User: The target is a MutT/nudix family protein: MGYVEDLRTLVGNQPFLLVRPSVAILNEKGQILLVKYQDQTWGIPGGLMELGETVEECIRREVKEEINIEIGSVQLFGVYSGEKLYTKLKNGHEYYNIIIGYLCTEYNGQLKPDGNEVIEAEFFDLNKIPEKTDPYIKQKLEQLGPKLQFILRASQ

The starting nanobody, numbered sequentially along its chain, is: EVQLVESGGGLVQAGGSLRLSCAASGRITSRYRFGWFRQAPGKERTFVARIYWRVDITYYADSVKGRFTISRDNAKNTVYLQMNSLKPEDTAIYYCAALLRLRDAESKKYWGQGTQVTVSS

Computed backbone of the complex, before any changes:
């Protein structure tokens, strides 16, 4: 089966750590690409890391799978962890996410949500993040908006 | 969403070999993982072998280790189980399984119809 499923089988309901490489994709206007999931919430592209992948390989795989685009160079932006990244599912499974966040300003292709886990993909102004955005992501984007704009200008 | 079709089962003498195939069809993405299970008469379905999506890391039940080899051909969306040195206790219905990983770290499991393997003395 898969790495995460194997780990859950071994530990039962006990909490464990999950690694979720993610990427903030900015366009020329400084808008961020968000993806909408089946539960109607918005987040940034990314997903669970698999054995043998680098973090960057995971990001490229997830972006291609979720929204059908190719991204260029990525820059490590931050690593996020701790109590605010705790999740308890209805079935009693618990985990803490470690988010490895990257920044990307180069991409190719037409946005095409996979229609399975991701139903929409759209660029948003950092000041107009959808109300149904993951609360942790929304908070971080509000805190880090000036830094993201500074990095974008520095890369031009 | 996915359909799994096993083939290659049959009757074989002890010490013989068989190769099972599992053809996957439908909406296949890299989020699917594949493995083999078997169900002996009167027993519960048990794990046989699995292969990871990205790397050539394989796992085997102790009872088949060294005799069975799992492999995949991603271009054909097909997973294989090469079974060598077969024993009467390998007699079972062999099932292909596909596991779809979900964003919340849970999964959905899909089963094929099974293929009978009978090993005679």

Model: All structures and binding effects here are computed, not measured.

User: The first step is R27L/R101Y/R103Y. R27 hydrogen-bonds to the backbone of target D114, while R101 and R103 form salt bridges with target E50 and D39. What happens?

Model: Predicted binding is weaker, and the model cannot place the variant reliably. Removing so much positive charge opposite an acidic surface may be responsible, but no single mutation can be blamed.

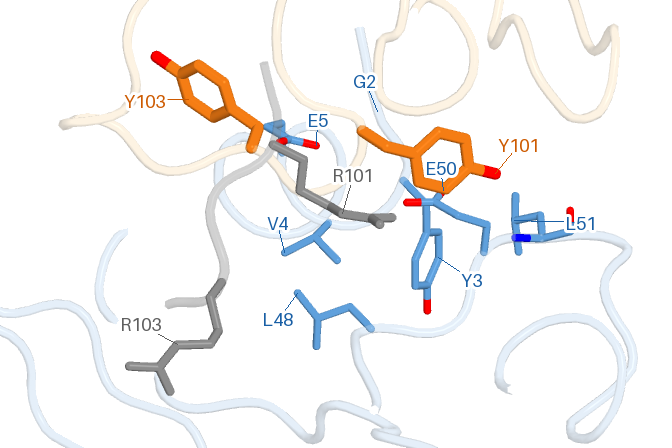
R101Y and R103Y overlaid on the parent's pose near target E5, L48 and E50, with old side chains gray, new ones orange and the target blue. The close-ups each come from a single predicted structure, whose polar contacts are dashed; some don't hold up in repeat predictions, and the text doesn't count them.

User: What about R31K/W53N/V55I? R31 pairs with target E62, E65, E66 and E117, W53 rests on target R61, and V55 grazes target L51 and G52.

Model: Computed binding holds level, so the parent sequence stays. K31 keeps the salt bridges except with E65, N53 finds no lasting partner, and I55 packs on L51. Lysine seems an adequate substitute here, and the tryptophan dispensable.

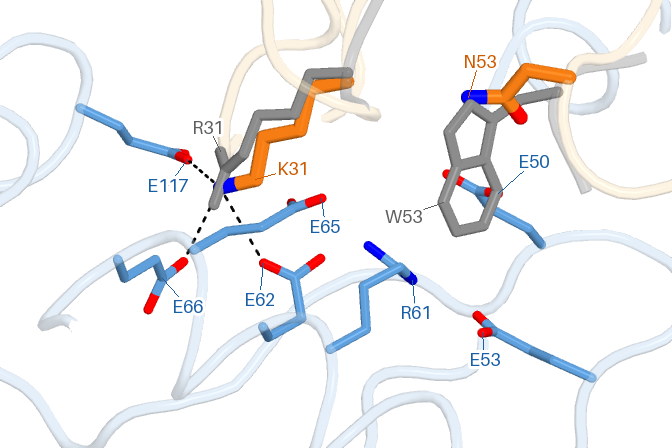
R31K and W53N near target R61, E62, E65, E66 and E117.

User: And R31S/V55I/R101S? Besides R31's salt bridges and V55's light contact, this involves R101, which lies against target L48 and E50, close to the like-charged target R61.

Model: The variant scores below the parent sequence, with no dependable pose. V55I was tolerated in the previous combination, so suspicion falls on the arginine replacements.

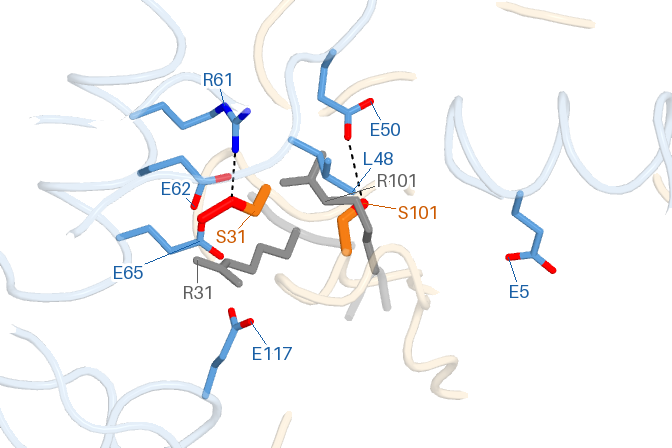
R101S and R31S near target E50, R61, E62 and E65.

User: In CDR3, D104 packs on target L89 and S107 on target E5. How does D104L/S107D fare?

Model: Computed binding goes down, and the pose becomes uncertain. An aspartate beside E5 could be repelled, though the leucine may also contribute.

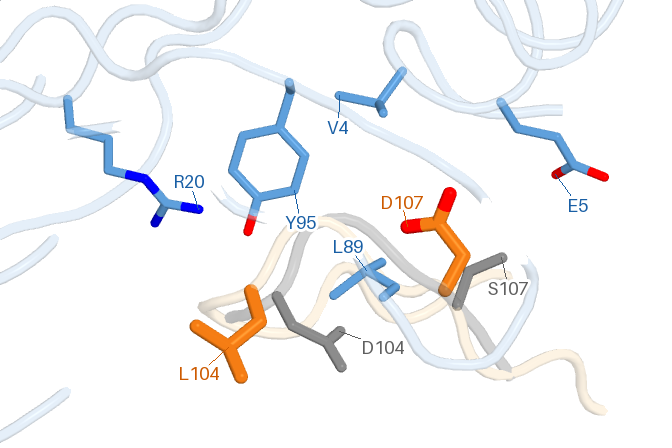
D104L and S107D near target E5, R20 and L89.

User: Next is R31I/Y52R. R31 faces the target's glutamate cluster, and Y52 packs on target Y3 and L51 while hydrogen-bonding to target D6.

Model: This pair is predicted to weaken binding, leaving no trustworthy pose. It plausibly mismatches both sites, putting a hydrophobic group among acids and a charge against hydrophobic side chains.

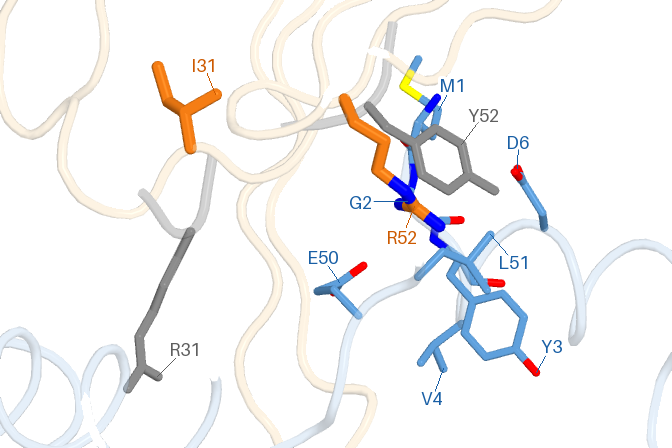
Y52R and R31I overlaid on the parent's pose near target Y3, D6 and L51.

User: R50 packs on target M1 and pairs with target D6, and S107 sits against target E5. What does R50L/S107R do?

Model: It is less likely to bind, by the model, and its placement is unresolved. Leucine cannot keep the D6 salt bridge, and a positive charge offered to E5 apparently does not rescue the pair.

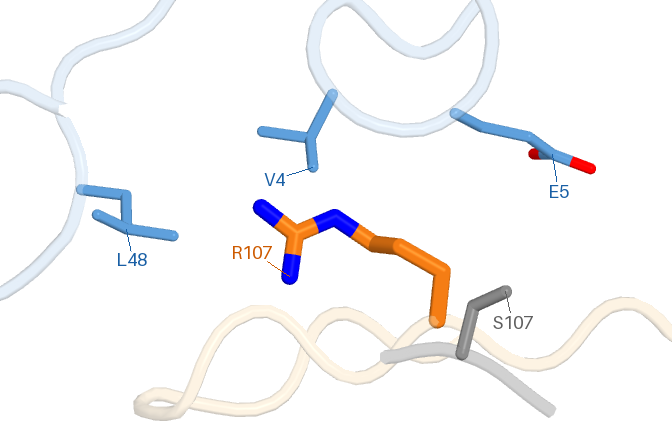
S107R near target V4, E5 and L48.

User: What if the pair is R50L/D104L, changing residues that touch target M1, D6 and L89?

Model: Predicted binding is weaker here too, without a reliable pose. Losing the D6 salt bridge is a possible cause, but neither mutation has been tested alone.

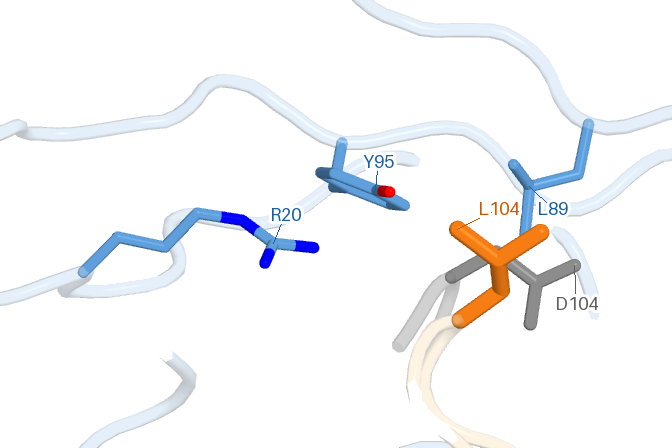
D104L near target R20, L89 and Y95.

User: And S107L alone, replacing the serine against target E5?

Model: Computed binding goes down, and no convincing pose emerges. This isolates position 107: a purely hydrophobic side chain probably suits the neighboring carboxylate poorly.

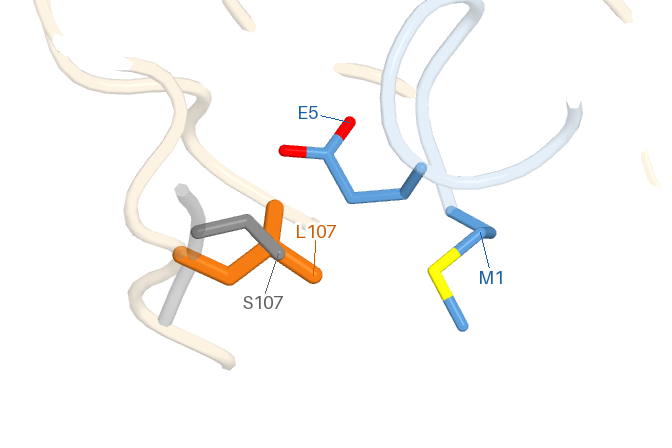
S107L beside target M1 and E5.

User: How about Y52F/W53L in CDR2? Y52 contacts target Y3, D6 and L51, and W53 contacts target R61.

Model: It scores below the parent sequence and cannot be positioned with confidence. Phenylalanine lacks the hydroxyl for bonding to D6, but that loss cannot be separated from the effect of W53L.

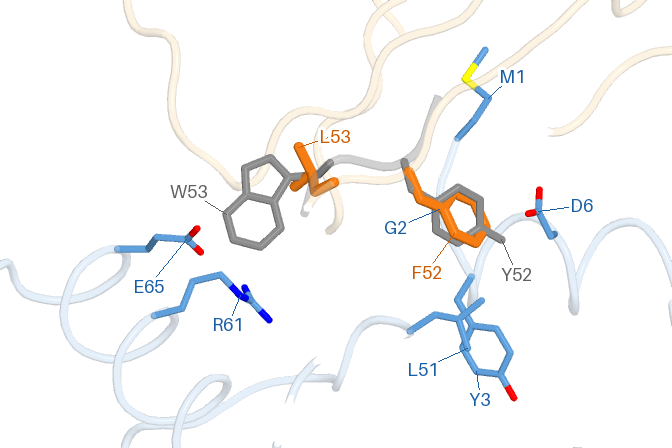
Y52F and W53L near target Y3, D6, L51 and R61.

User: R27K/Y52M changes that same tyrosine, along with the arginine bonded to target D114's backbone. What follows?

Model: Predicted binding is essentially unchanged, and the parent sequence stays. K27 preserves the backbone bond, while M52 only brushes Y3 and L51. The tyrosine's bond to D6 therefore seems nonessential, and the contacts don't explain why this pair is tolerated when Y52F/W53L is not.

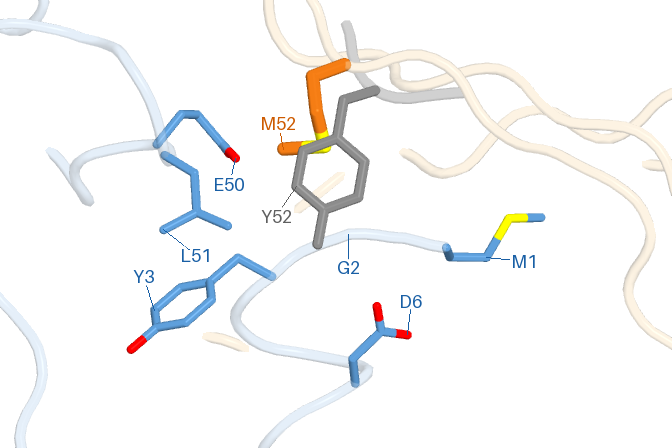
Y52M near target Y3, D6 and L51.

User: What does R101T do? The arginine packs on target L48 and pairs with target E50, near target R61.

Model: Computed binding goes up, and this becomes the parent sequence. T101 packs against target E5 and hydrogen-bonds to it. Binder T29 and L102 gain contact with target E65 and E117, respectively, while binder R31 loses target E66 and nears R61. The new bond and less repulsion at 101 may outweigh the lost salt bridge. The earlier serine and tyrosine came with other mutations, so their own effects remain unknown.

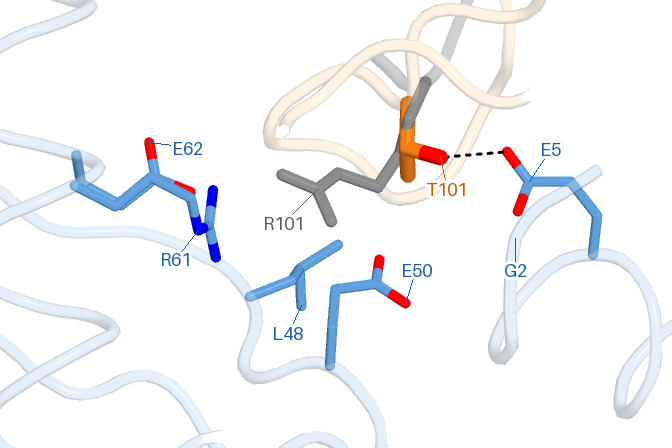
R101T near target E5, L48, E50 and R61.

User: L102 now packs on target E117. What about L102G?

Model: The mutation is predicted to weaken binding, and the pose is no longer well defined. Glycine removes the side chain and may loosen CDR3.

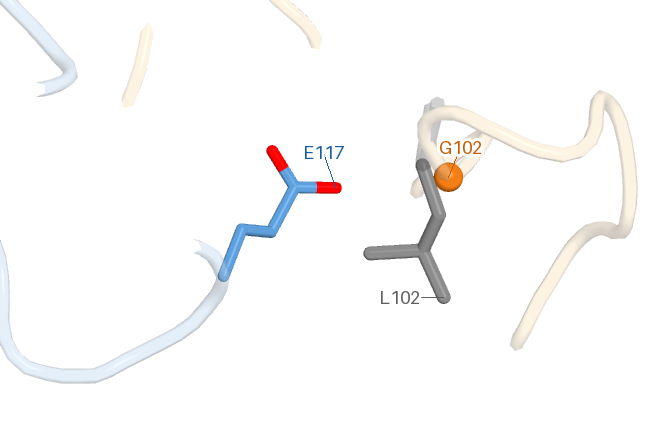
L102G beside target E117.

User: In CDR1, T29 packs on target E65, S30 hydrogen-bonds to it, and R33 touches target M1 and G2 while pairing with target E50. How does T29S/S30A/R33S fare?

Model: Predicted binding is much stronger, and all three mutations are carried forward. S29 bonds to E65 and packs on target R61, A30 rests on target E50 and E53, and S33 bonds to M1's backbone. Binder R50, Y52 and R54 gain hydrogen bonds to the backbone of target M1, Y3 and G52, respectively, though binder R31 loses target E62. Smaller side chains may let the loops settle closer, but the credit belongs to the set.

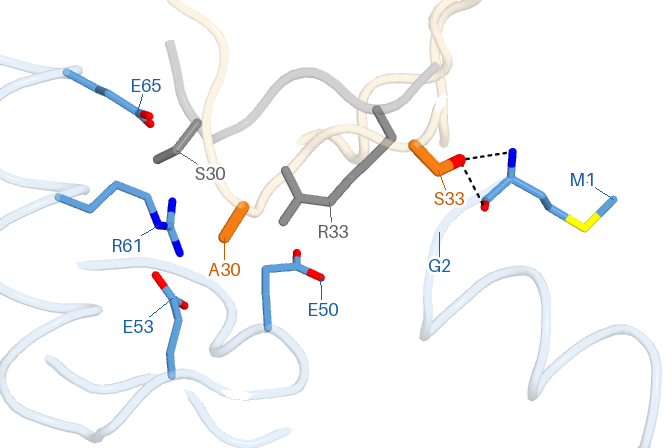
R33S and S30A near target M1, E50, E53 and E65.

User: Next is S29H/R31N/Y52L. S29 touches target R61 and E65, R31 pairs with target E65 and E117, and Y52 contacts target G2, Y3, D6 and L51.

Model: It scores far below the parent sequence, with no credible pose. Several anchors change together; losing the charge at 31 is one plausible cause.

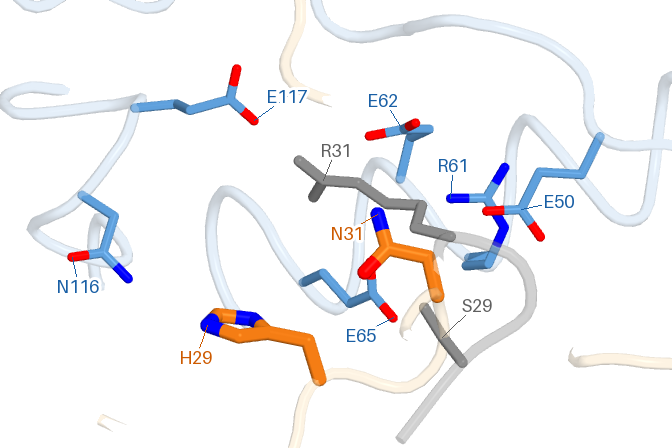
R31N and S29H near target R61, E65 and E117.

User: A105 packs on target Y95, while E106 packs on target L89 and hydrogen-bonds to target N91 and H93. What does A105G/E106N do?

Model: It is more likely to bind, by the model, and becomes the parent sequence. G105 lies lightly against target V4, E5 and L48, and N106 keeps the N91 bond. Binder R103 and D104 pick up packing on target E117 and L89, respectively, and binder S107 bonds to target M1's backbone. Extra flexibility and less negative charge may together help the loop settle.

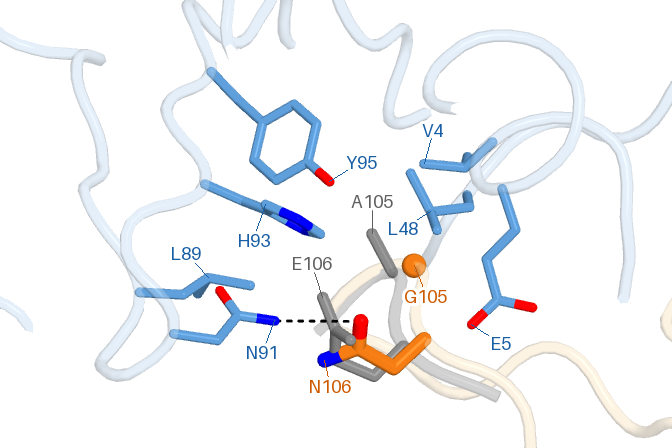
E106N and A105G near target E5, L48, N91, H93 and Y95.

User: S107 now hydrogen-bonds to target E5 and to target M1's backbone. And S107H?

Model: Computed binding stays about the same, so serine remains. H107 packs on both residues and still bonds to E5. A largely neutral hydrogen-bond donor may be what fits, although leucine, aspartate and arginine were tried on an earlier parent sequence.

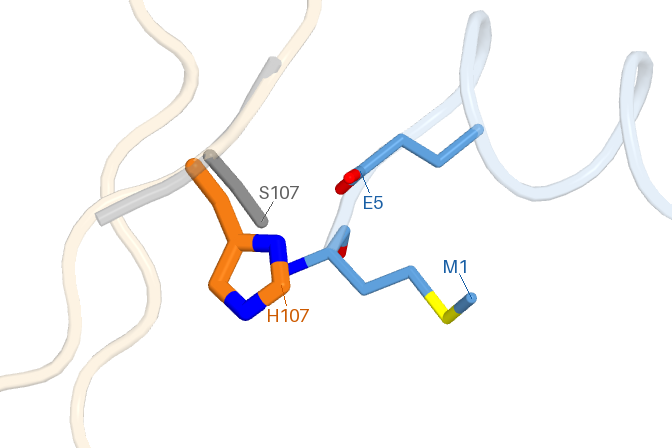
S107H beside target M1 and E5.

User: What about Y52K/L102H/G105L? Y52 lies against target G2, Y3, D6 and L51; L102 skims target L48 and E117, and G105 skims target V4, E5 and L48.

Model: Predicted binding is much weaker, and the model finds no settled pose. A charge at 52 or crowding in CDR3 could be responsible.

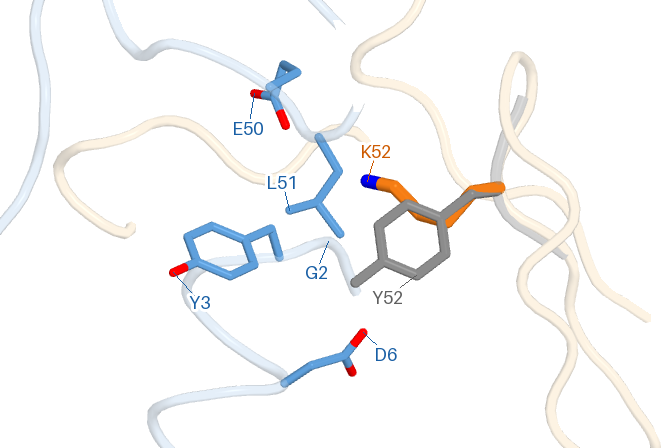
Y52K overlaid on the parent's pose near target Y3, D6 and L51.

User: And S29L/A30S/D104N? S29 contacts target R61 and E65, A30 packs on target E50 and E53, and D104 packs on target L89.

Model: Computed binding goes down sharply. L29 has no stable partner, S30 bonds to E65 instead of packing on E50 and E53, and N104 stays on L89. Binder Y52 also loses its bond to target Y3's backbone. The contacts suggest a shifted CDR1, though D104N cannot be cleared.

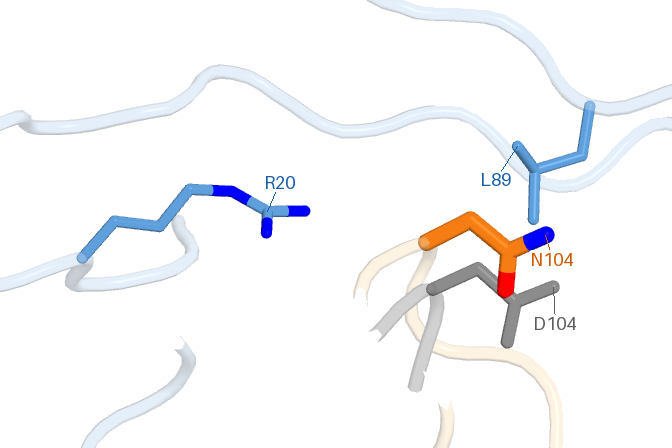
D104N near target R20 and L89.

User: Which design is best overall?

Model: The one carrying T29S/S30A/R33S/R101T/A105G/E106N scores far above the start, with moderate confidence in its predicted interface: EVQLVESGGGLVQAGGSLRLSCAASGRISARYSFGWFRQAPGKERTFVARIYWRVDITYYADSVKGRFTISRDNAKNTVYLQMNSLKPEDTAIYYCAALLTLRDGNSKKYWGQGTQVTVSS

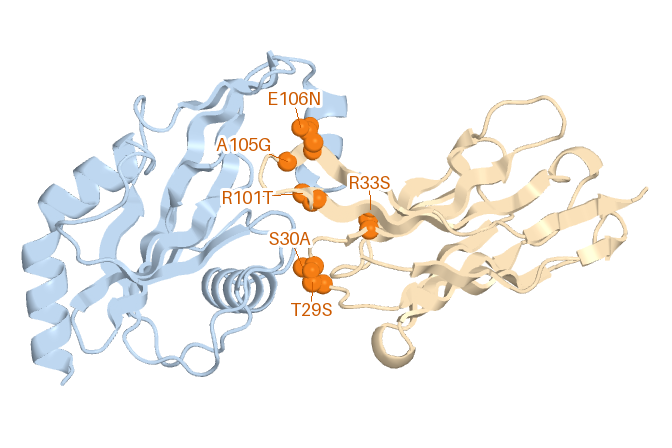
The final complex, with the target pale blue, the binder pale orange and side chains that differ from the start as orange spheres.

User: What does this target want from a binder?

Model: The predictions favor well-placed positive charges among small or polar residues. Binder position 31 suits arginine, or possibly lysine, facing target E65, E66 and E117. Binder R50 and R54 pair with target D6 and E57, and binder R103 engages target R20, Y37 and E117, although none of these arginines was changed alone.

Around the target's N-terminus, the model favors serine at 33, threonine at 101, serine or histidine at 107, and tyrosine at 52, where methionine was also tolerated. S29 and A30 fit against target R61, E65, E50 and E53 as part of the smaller CDR1 set, while G105 and N106 are favored as a pair, with N106 reaching target N91.

The clearest things to avoid are glycine at 102 and leucine at 107, each predicted to weaken binding alone. Combined mutations also argue, less firmly, against an uncharged residue at 31, leucine at 50 or 104, a positive charge at 52, and bulk at 29 or 105.